# Side-chain changes in a minibinder against a DUF7673 protein

The target is a DUF7673 family protein from Pseudomonadaceae. Its binding site is mostly helical, with a hydrophobic middle flanked by charged side chains.

Target sequence: MTNNLNGLPKSLVEMLIYREIRPFIVLAGERALNRLVHVAQQDFGQSRIVGRFLLGLYDGDSYAFDLTELRSLDLALFQDCMSVLSLDYQPEVEVHQRLEDGQKIWAQLVKRWAPVVTH

Starting 93-residue binder: SLEELFKKAEEVILKILEKGASKELQLILQGAQIIINLLKEDAKNEKEREKLKELAEQLFRKLEEKAPEDEKKTPEFKELMKYLKEIYEEIFN

Co-folded model of the target and the binder:
């Protein structure tokens, strides 16, 4: 019996297969990202959590995101966050660069949702 | 119906995963689930519809080329391929 991948490390084989499904991940993630941005631009209960999630993706050093806040999201919004995380794995562009007017959008998200600094 | 085909395809994916699919098959099934979810949504325009058609065709090729040979022979894998093909025909033909 021969294995056409027998001479390669298993982690390399998995990455090669991952690269082939990456285009599907990107399309789904970009659709999810657009939905999340729309939610974050609104002012209802989950908009704050989604907005802070998007800030964390943009600049995690400045906008640390409490992962336990994801527990409060509706399932559809939680799934969109997971899709965007999958999209943002080893990305070729920054999350805000995937959207028309992304710099402006994230500037507004900072104004709305960035945590107030206290001592 | 198309809704029934989506449900059946998703049930078979879960069945394969519950039986303990190899990591290689798990990754390809992730792609299959992503395509199913994309196909449930209306395309925004004809350009996006054409892109979805191409990605679905790529998925069929990847399932056939990259899934381990012993796993491709299972009744469950063959059933999944049947439902995915029927979904494709219903949407694009």
């Amino acid at each position: 019996m021969t294995n056409n991948l027998n001479g390669l490390p298993k982690s390399l084989v998995e990455m090669l297969i991952y690269r082939e499904i990456r285009p599907f991940i990107v399309l789904a993630g970009e659709r999810a990202l657009n939905r999340l941005v729309h939610v974050a631009q609104q002012d209802f209960g989950q908009s704050r959590i989604v907005g802070r999630f998007l800030l964390g993706l943009y600049d995690g050093d400045s906008y640390a995101f409490d992962l336990t806040e994801l527990r409060s999201l509706d399932l559809a919004l939680f799934q969109d966050c997971m899709s965007v995380l999958s999209l943002d794995y080893q990305p070729e562009v920054e999350v805000h660069q995937r959207l028309e007017d992304g710099q402006k959008i994230w500037a507004q998200l900072v104004k709305r949702w960035a945590p107030v600094v206290t001592h | 119906s198309l809704e029934e085909l989506f449900k059946k395809a998703e049930e078979v994916i879960l069945k394969i995963l519950e039986k303990g699919a190899s990591k290689e098959l798990q990754l390809i099934l992730q792609g299959a689930q992503i395509i199913i979810n994309l196909l449930k949504e209306d395309a925004k325009n004809e350009k996006e519809r054409e892109k979805l058609k191409e990605l679905a065709e790529q998925l069929f090729r990847k399932l056939e080329e990259k899934a381990p040979e012993d796993e491709k022979k299972t009744p469950e894998f063959k059933e999944l391929m049947k439902y995915l093909k029927e979904i494709y025909e219903e949407i694009f033909n």

All structures and binding outcomes here come from computation rather than measurement. Each candidate is built on, and compared with, the best design so far, called the reference.

## E24D+L27P+I35W

In binder helix 2, E24 touches target V13 and I17, L27 touches target E14 and I17, and I35 meets target F24. With E24D+L27P+I35W in place, the binder is predicted to match the reference, which stays. D24 has no steady contact, P27 keeps only target I17, and W35 still meets F24. Losses and gains may offset each other.

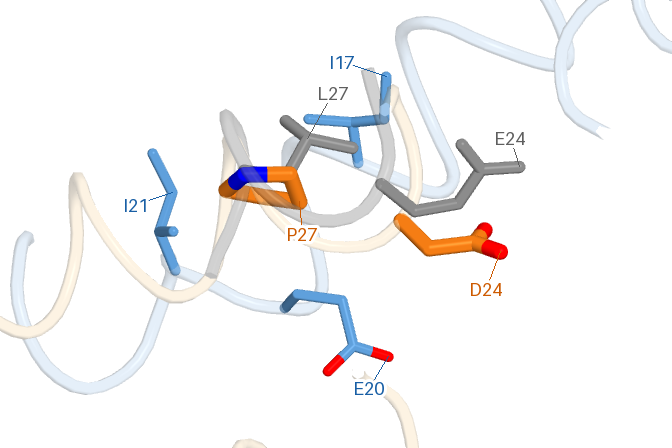
L27P and E24D near target I17, E20 and I21 (blue), with old side chains gray, new ones orange, and the old binder overlaid on the new pose. The close-ups each come from a single predicted structure, whose polar contacts are dashed; only those that persist from model to model count as bonds in the text.

## L38D

Binder L38 rests against target L27, A28 and R31, with a backbone hydrogen bond to R31. L38D is worth a look, because it impairs predicted binding. No reliable pose emerges, but burying a charge against nonpolar neighbours is probably costly.

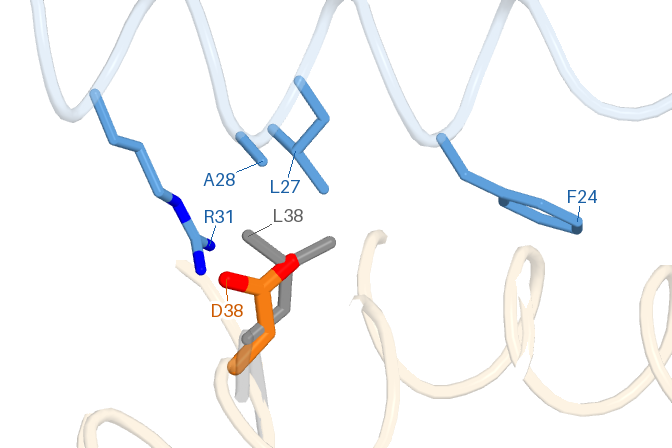
L38D with target F24, L27, A28 and R31.

## Q30W+L59W

Binder Q30 touches target I21, while L59, in helix 3, touches target F24. With Q30W+L59W, binding is expected to increase, and this candidate becomes the reference. W30 lies against target Y18 and I25, and W59 spans target E20, I21 and F24. The broad rings plausibly cover more hydrophobic surface, though neither can be credited alone.

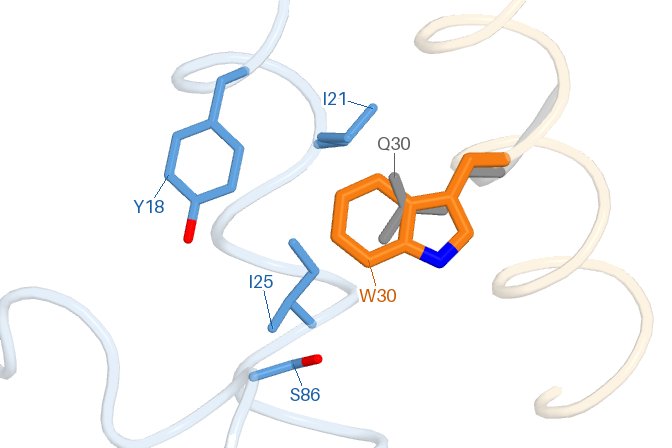
Q30W with target Y18, I21, I25 and S86.

## I35L

Binder I35 sits against target F24. The predicted outcome of I35L is an improvement, and it is carried forward. Leucine still touches F24, while binder D42 gains a salt bridge to target R31. Leucine branches farther from the backbone, which may suit both the helix and the neighbouring ring.

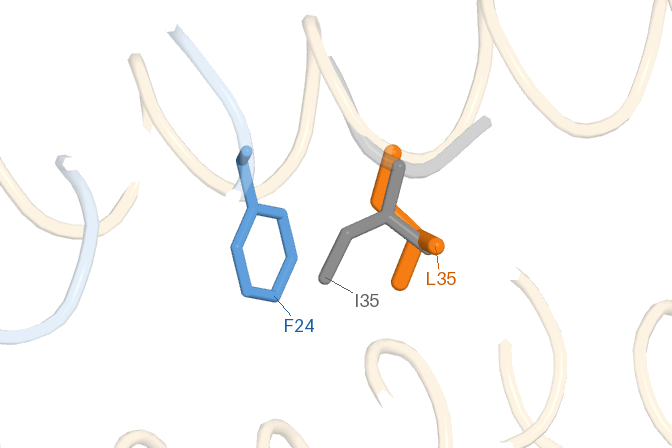
I35L beside target F24.

## K23H+E24L+D42Q

Binder K23 touches target E14, E24 sits near that same acid and target I17, and D42 pairs with target R31. With K23H+E24L+D42Q in place, the binder is predicted to fall far below the reference. H23 hydrogen-bonds to target E14 and L24 covers V13 and I17, but Q42 only grazes R31. The lost charge pairing may contribute.

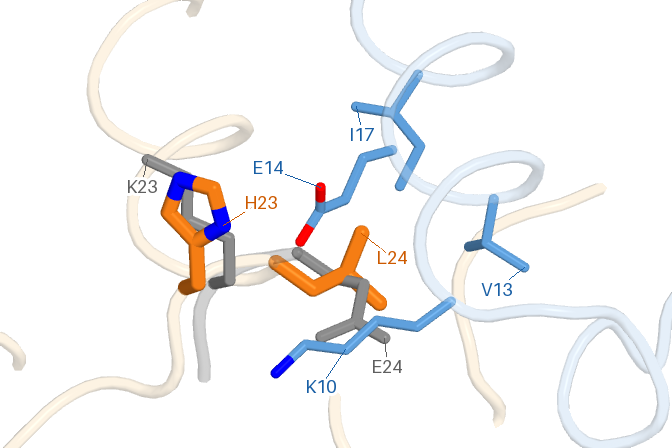
E24L and K23H with target K10, V13, E14 and I17.

## I34Y

Binder I34, in helix 2, contacts target F24 and I25. I34Y deserves attention because it severely impairs modelled binding. Tyrosine keeps those partners and adds target A28, while the bridge from binder D42 to target R31 disappears. The larger ring may shift the helix unfavorably, so added contact need not mean a better fit.

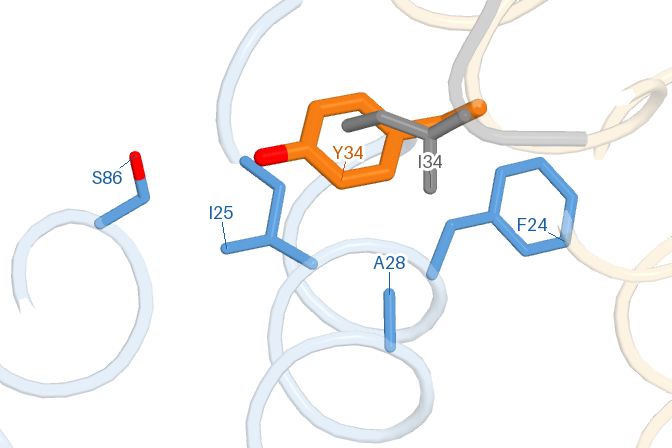
I34Y with target F24, I25, A28 and S86.

## L14E+K23R+K62I

Binder L14, in helix 1, has no steady target contact, whereas K23 touches target E14 and K62 touches target E20. Once L14E+K23R+K62I is applied, binding is expected to increase, giving a new reference. R23 forms a salt bridge with target E14, I62 keeps contact with E20, and binder position 14 remains off the interface. The bridge is a plausible contributor, but its effect is not isolated.

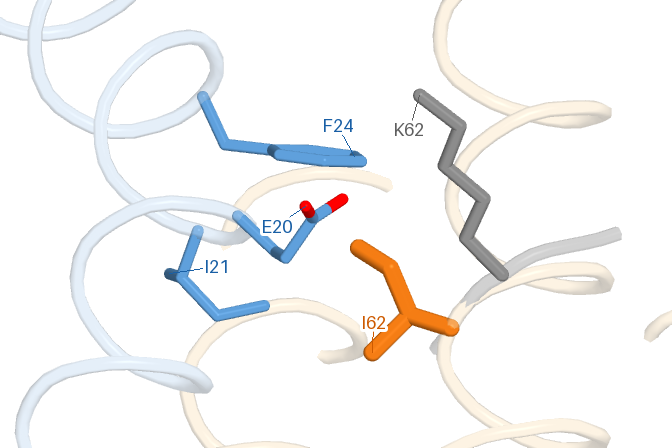
K62I with target E20, I21 and F24.

## L27K+L38F+K66L

Binder L27 meets target E14 and I17; L38 meets target L27, A28 and R31; and K66 meets target L5 and I17. The predicted outcome of L27K+L38F+K66L is a large loss. K27 pairs with target E14, and F38 and L66 retain the old partners, but binder W30 loses target Y18. Extra bulk or a charge beside the hydrophobic patch may disturb the fit.

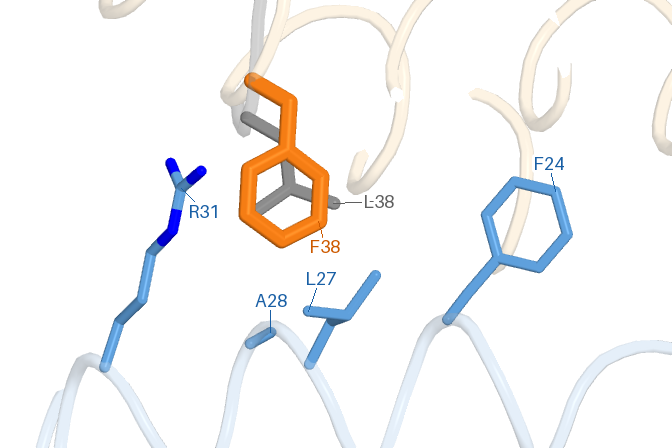
L38F with target F24, L27, A28 and R31.

## W30P+R61E

Binder W30 covers target Y18 and I25, while R61 has no lasting target contact. With W30P+R61E in place, the binder is predicted to underperform the reference by a wide margin. Its pose is uncertain. Proline removes the large aromatic surface and may distort helix 2, although the charge reversal could also matter.

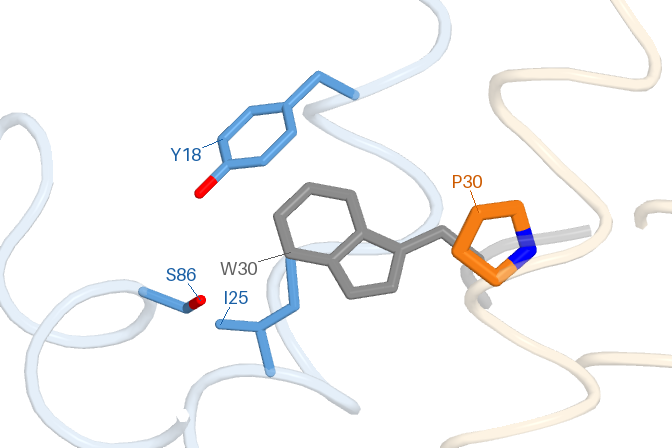
W30P with target Y18, I25 and S86.

## K66N

Binder K66, in helix 3, leans on target L5 and I17. K66N is worth noting because it leaves predicted binding about level, so lysine stays. Asparagine keeps I17 and hydrogen-bonds to target N3, apparently an even trade at the edge of the site.

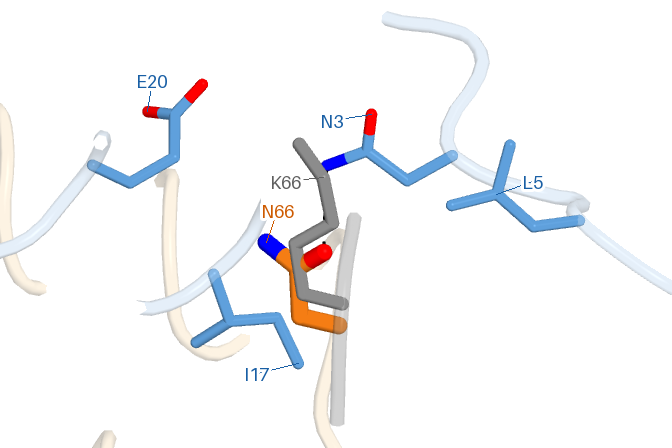
K66N with target N3, L5, I17 and E20.

## E24L+L27W+E65W

Binder E24 pairs with target K10 and touches V13 and I17; binder L27 meets target E14 and I17; and E65 grazes target L5. With E24L+L27W+E65W, binding is expected to decrease sharply. L24 loses the salt bridge, W27 leaves target I17 for Y18 and I21, and W65 finds no steady partner. The missing bridge and the oversized ring at 27 are both possible causes.

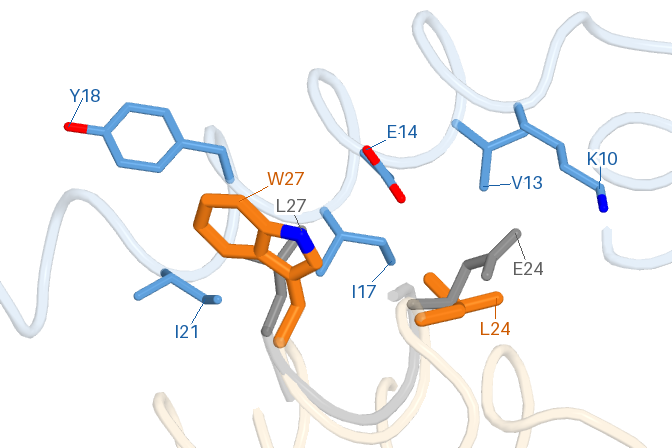
L27W and E24L with target K10, V13, E14, I17, Y18 and I21.

## K44G

Binder K44, in helix 2, makes no stable contact with the target. The computed outcome of K44G is essentially no change, and the reference stands. Glycine makes no contact either, which probably explains the tolerance.

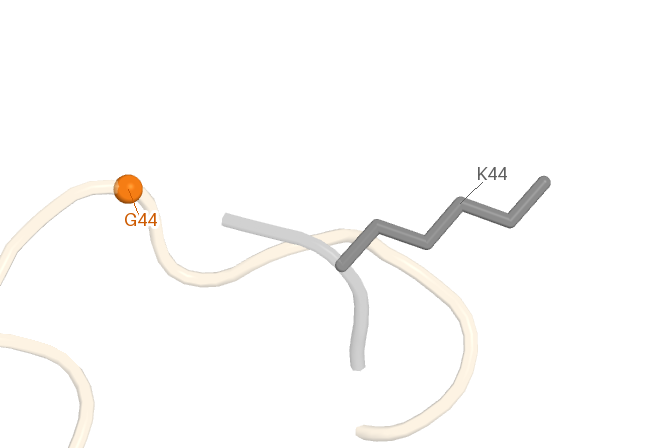
K44G, with the old binder overlaid on the new pose and no target residue near enough to draw.

## L27A+I28V+L52S

Binder L27 contacts target E14 and I17, I28 brushes target I17 and I21, and L52 brushes target L27 and R31. With L27A+I28V+L52S in place, the binder is predicted to trail far behind the reference. A27 and V28 touch target I17, and S52 remains marginal. Shrinking these side chains together may weaken both the interface and the binder's own packing.

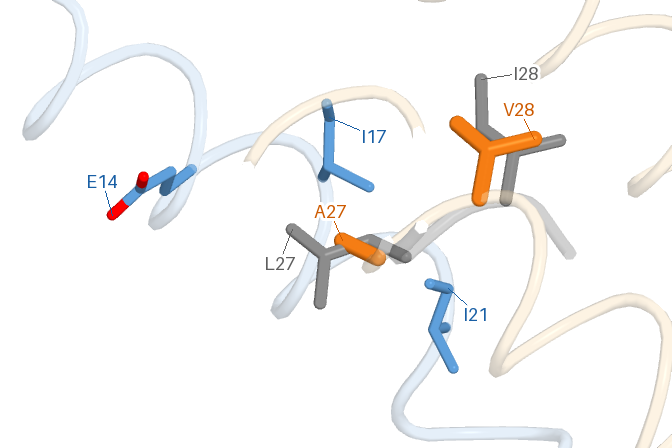
L27A and I28V with target E14, I17 and I21.

## W30F+Q58R

Binder W30 rests on target Y18 and I25, and Q58 lightly touches target E20 and F24. W30F+Q58R merits a look because it impairs predicted binding. R58 bridges to target E20 and lies against F24, while F30 exchanges target Y18 for I21. The new bridge may not make up for the smaller ring.

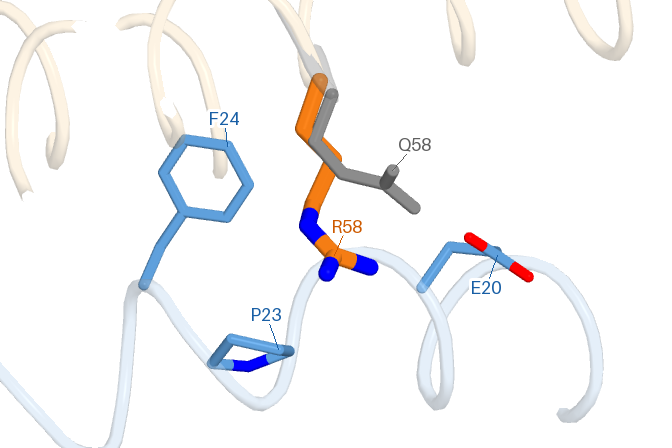
Q58R with target E20, P23 and F24.

## R23N+I28Y+W59D

Binder R23 pairs with target E14, I28 skims target I17 and I21, and W59 meets target F24. Once R23N+I28Y+W59D is applied, binding is expected to drop steeply. N23 touches target K10 and hydrogen-bonds to E14 without a salt bridge, Y28 meets I17, and D59 sits against F24. A carboxylate on this hydrophobic patch is a likely liability, though the other changes may share the cost.

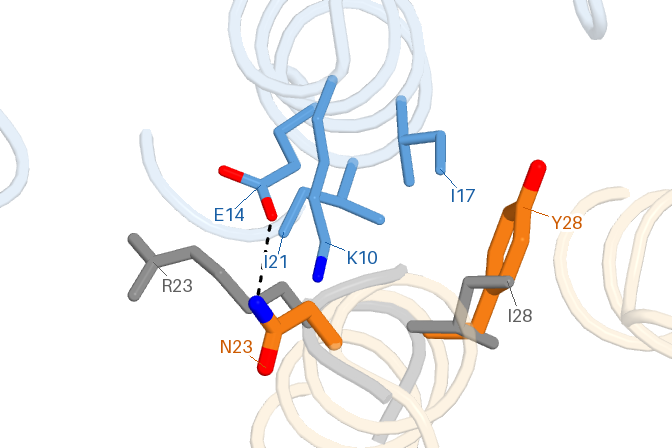
R23N and I28Y with target K10, E14, I17 and I21.

## G31E+E48R

Binder G31 just reaches target I21 and F24, and loop residue E48 pairs with target R31. The predicted outcome of G31E+E48R is a heavy loss. There is no dependable pose to inspect, but the glutamate would probably face nonpolar surface, and the arginine could repel target R31.

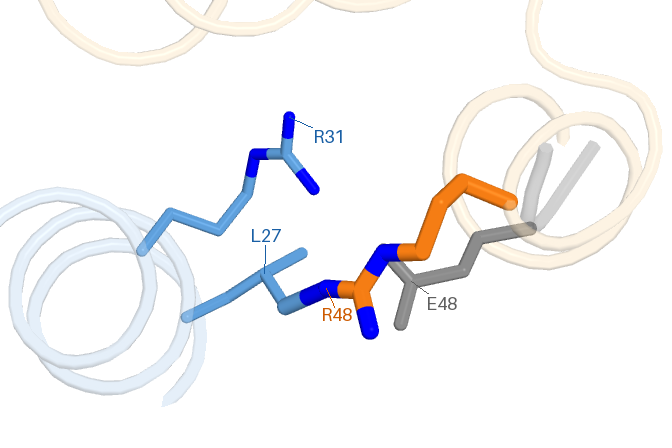
E48R with target L27 and R31.

## G31I

Binder G31, in helix 2, has only slight contact with target I21 and F24. With G31I in place, the binder is predicted to greatly underperform the reference. Isoleucine contacts both residues, but binder E24 loses target K10 and V13, and binder L27 loses target E14. Glycine seems to allow a close approach that a bulky side chain prevents.

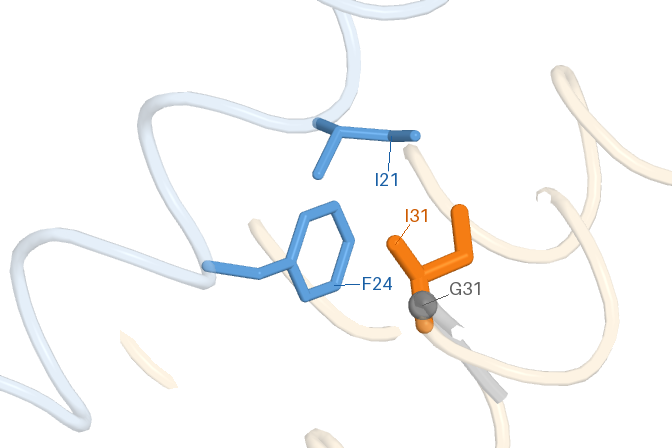
G31I with target I21 and F24.

## The resulting design

The best design carries L14E+K23R+Q30W+I35L+L59W+K62I. It is predicted to bind far better than the start, and its interface is modelled with confidence.

Final sequence: SLEELFKKAEEVIEKILEKGASRELQLILWGAQILINLLKEDAKNEKEREKLKELAEQWFRILEEKAPEDEKKTPEFKELMKYLKEIYEEIFN

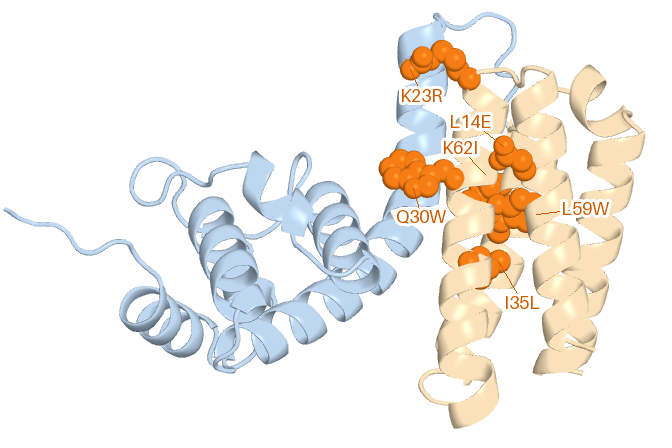
The final complex, with the target pale blue, the binder pale orange, and side chains that differ from the start as orange spheres.

## What this target wants from a binder

The predictions favor a closely fitted hydrophobic centre. Binder I34, L35, L55 and W59 surround target F24, while W30 covers target Y18 and I25. Binder L27 meets target I17, and binder L38 meets target L27 and A28. Single changes support leucine over isoleucine at 35, isoleucine over tyrosine at 34, leucine over aspartate at 38, and glycine over isoleucine at 31.

Around that centre, they favor complementary charges: binder R23 with target E14, binder E24 with target K10, and binder E41, D42 and E48 around target R31, with E41 also reaching R35. The case for these pairs and for the tryptophans rests on modelled contacts and combined changes, so it is less certain.

The predictions argue against putting charge into the hydrophobic centre, adding bulk at binder positions 31 and 34, or giving up the flanking salt bridges for extra nonpolar contact.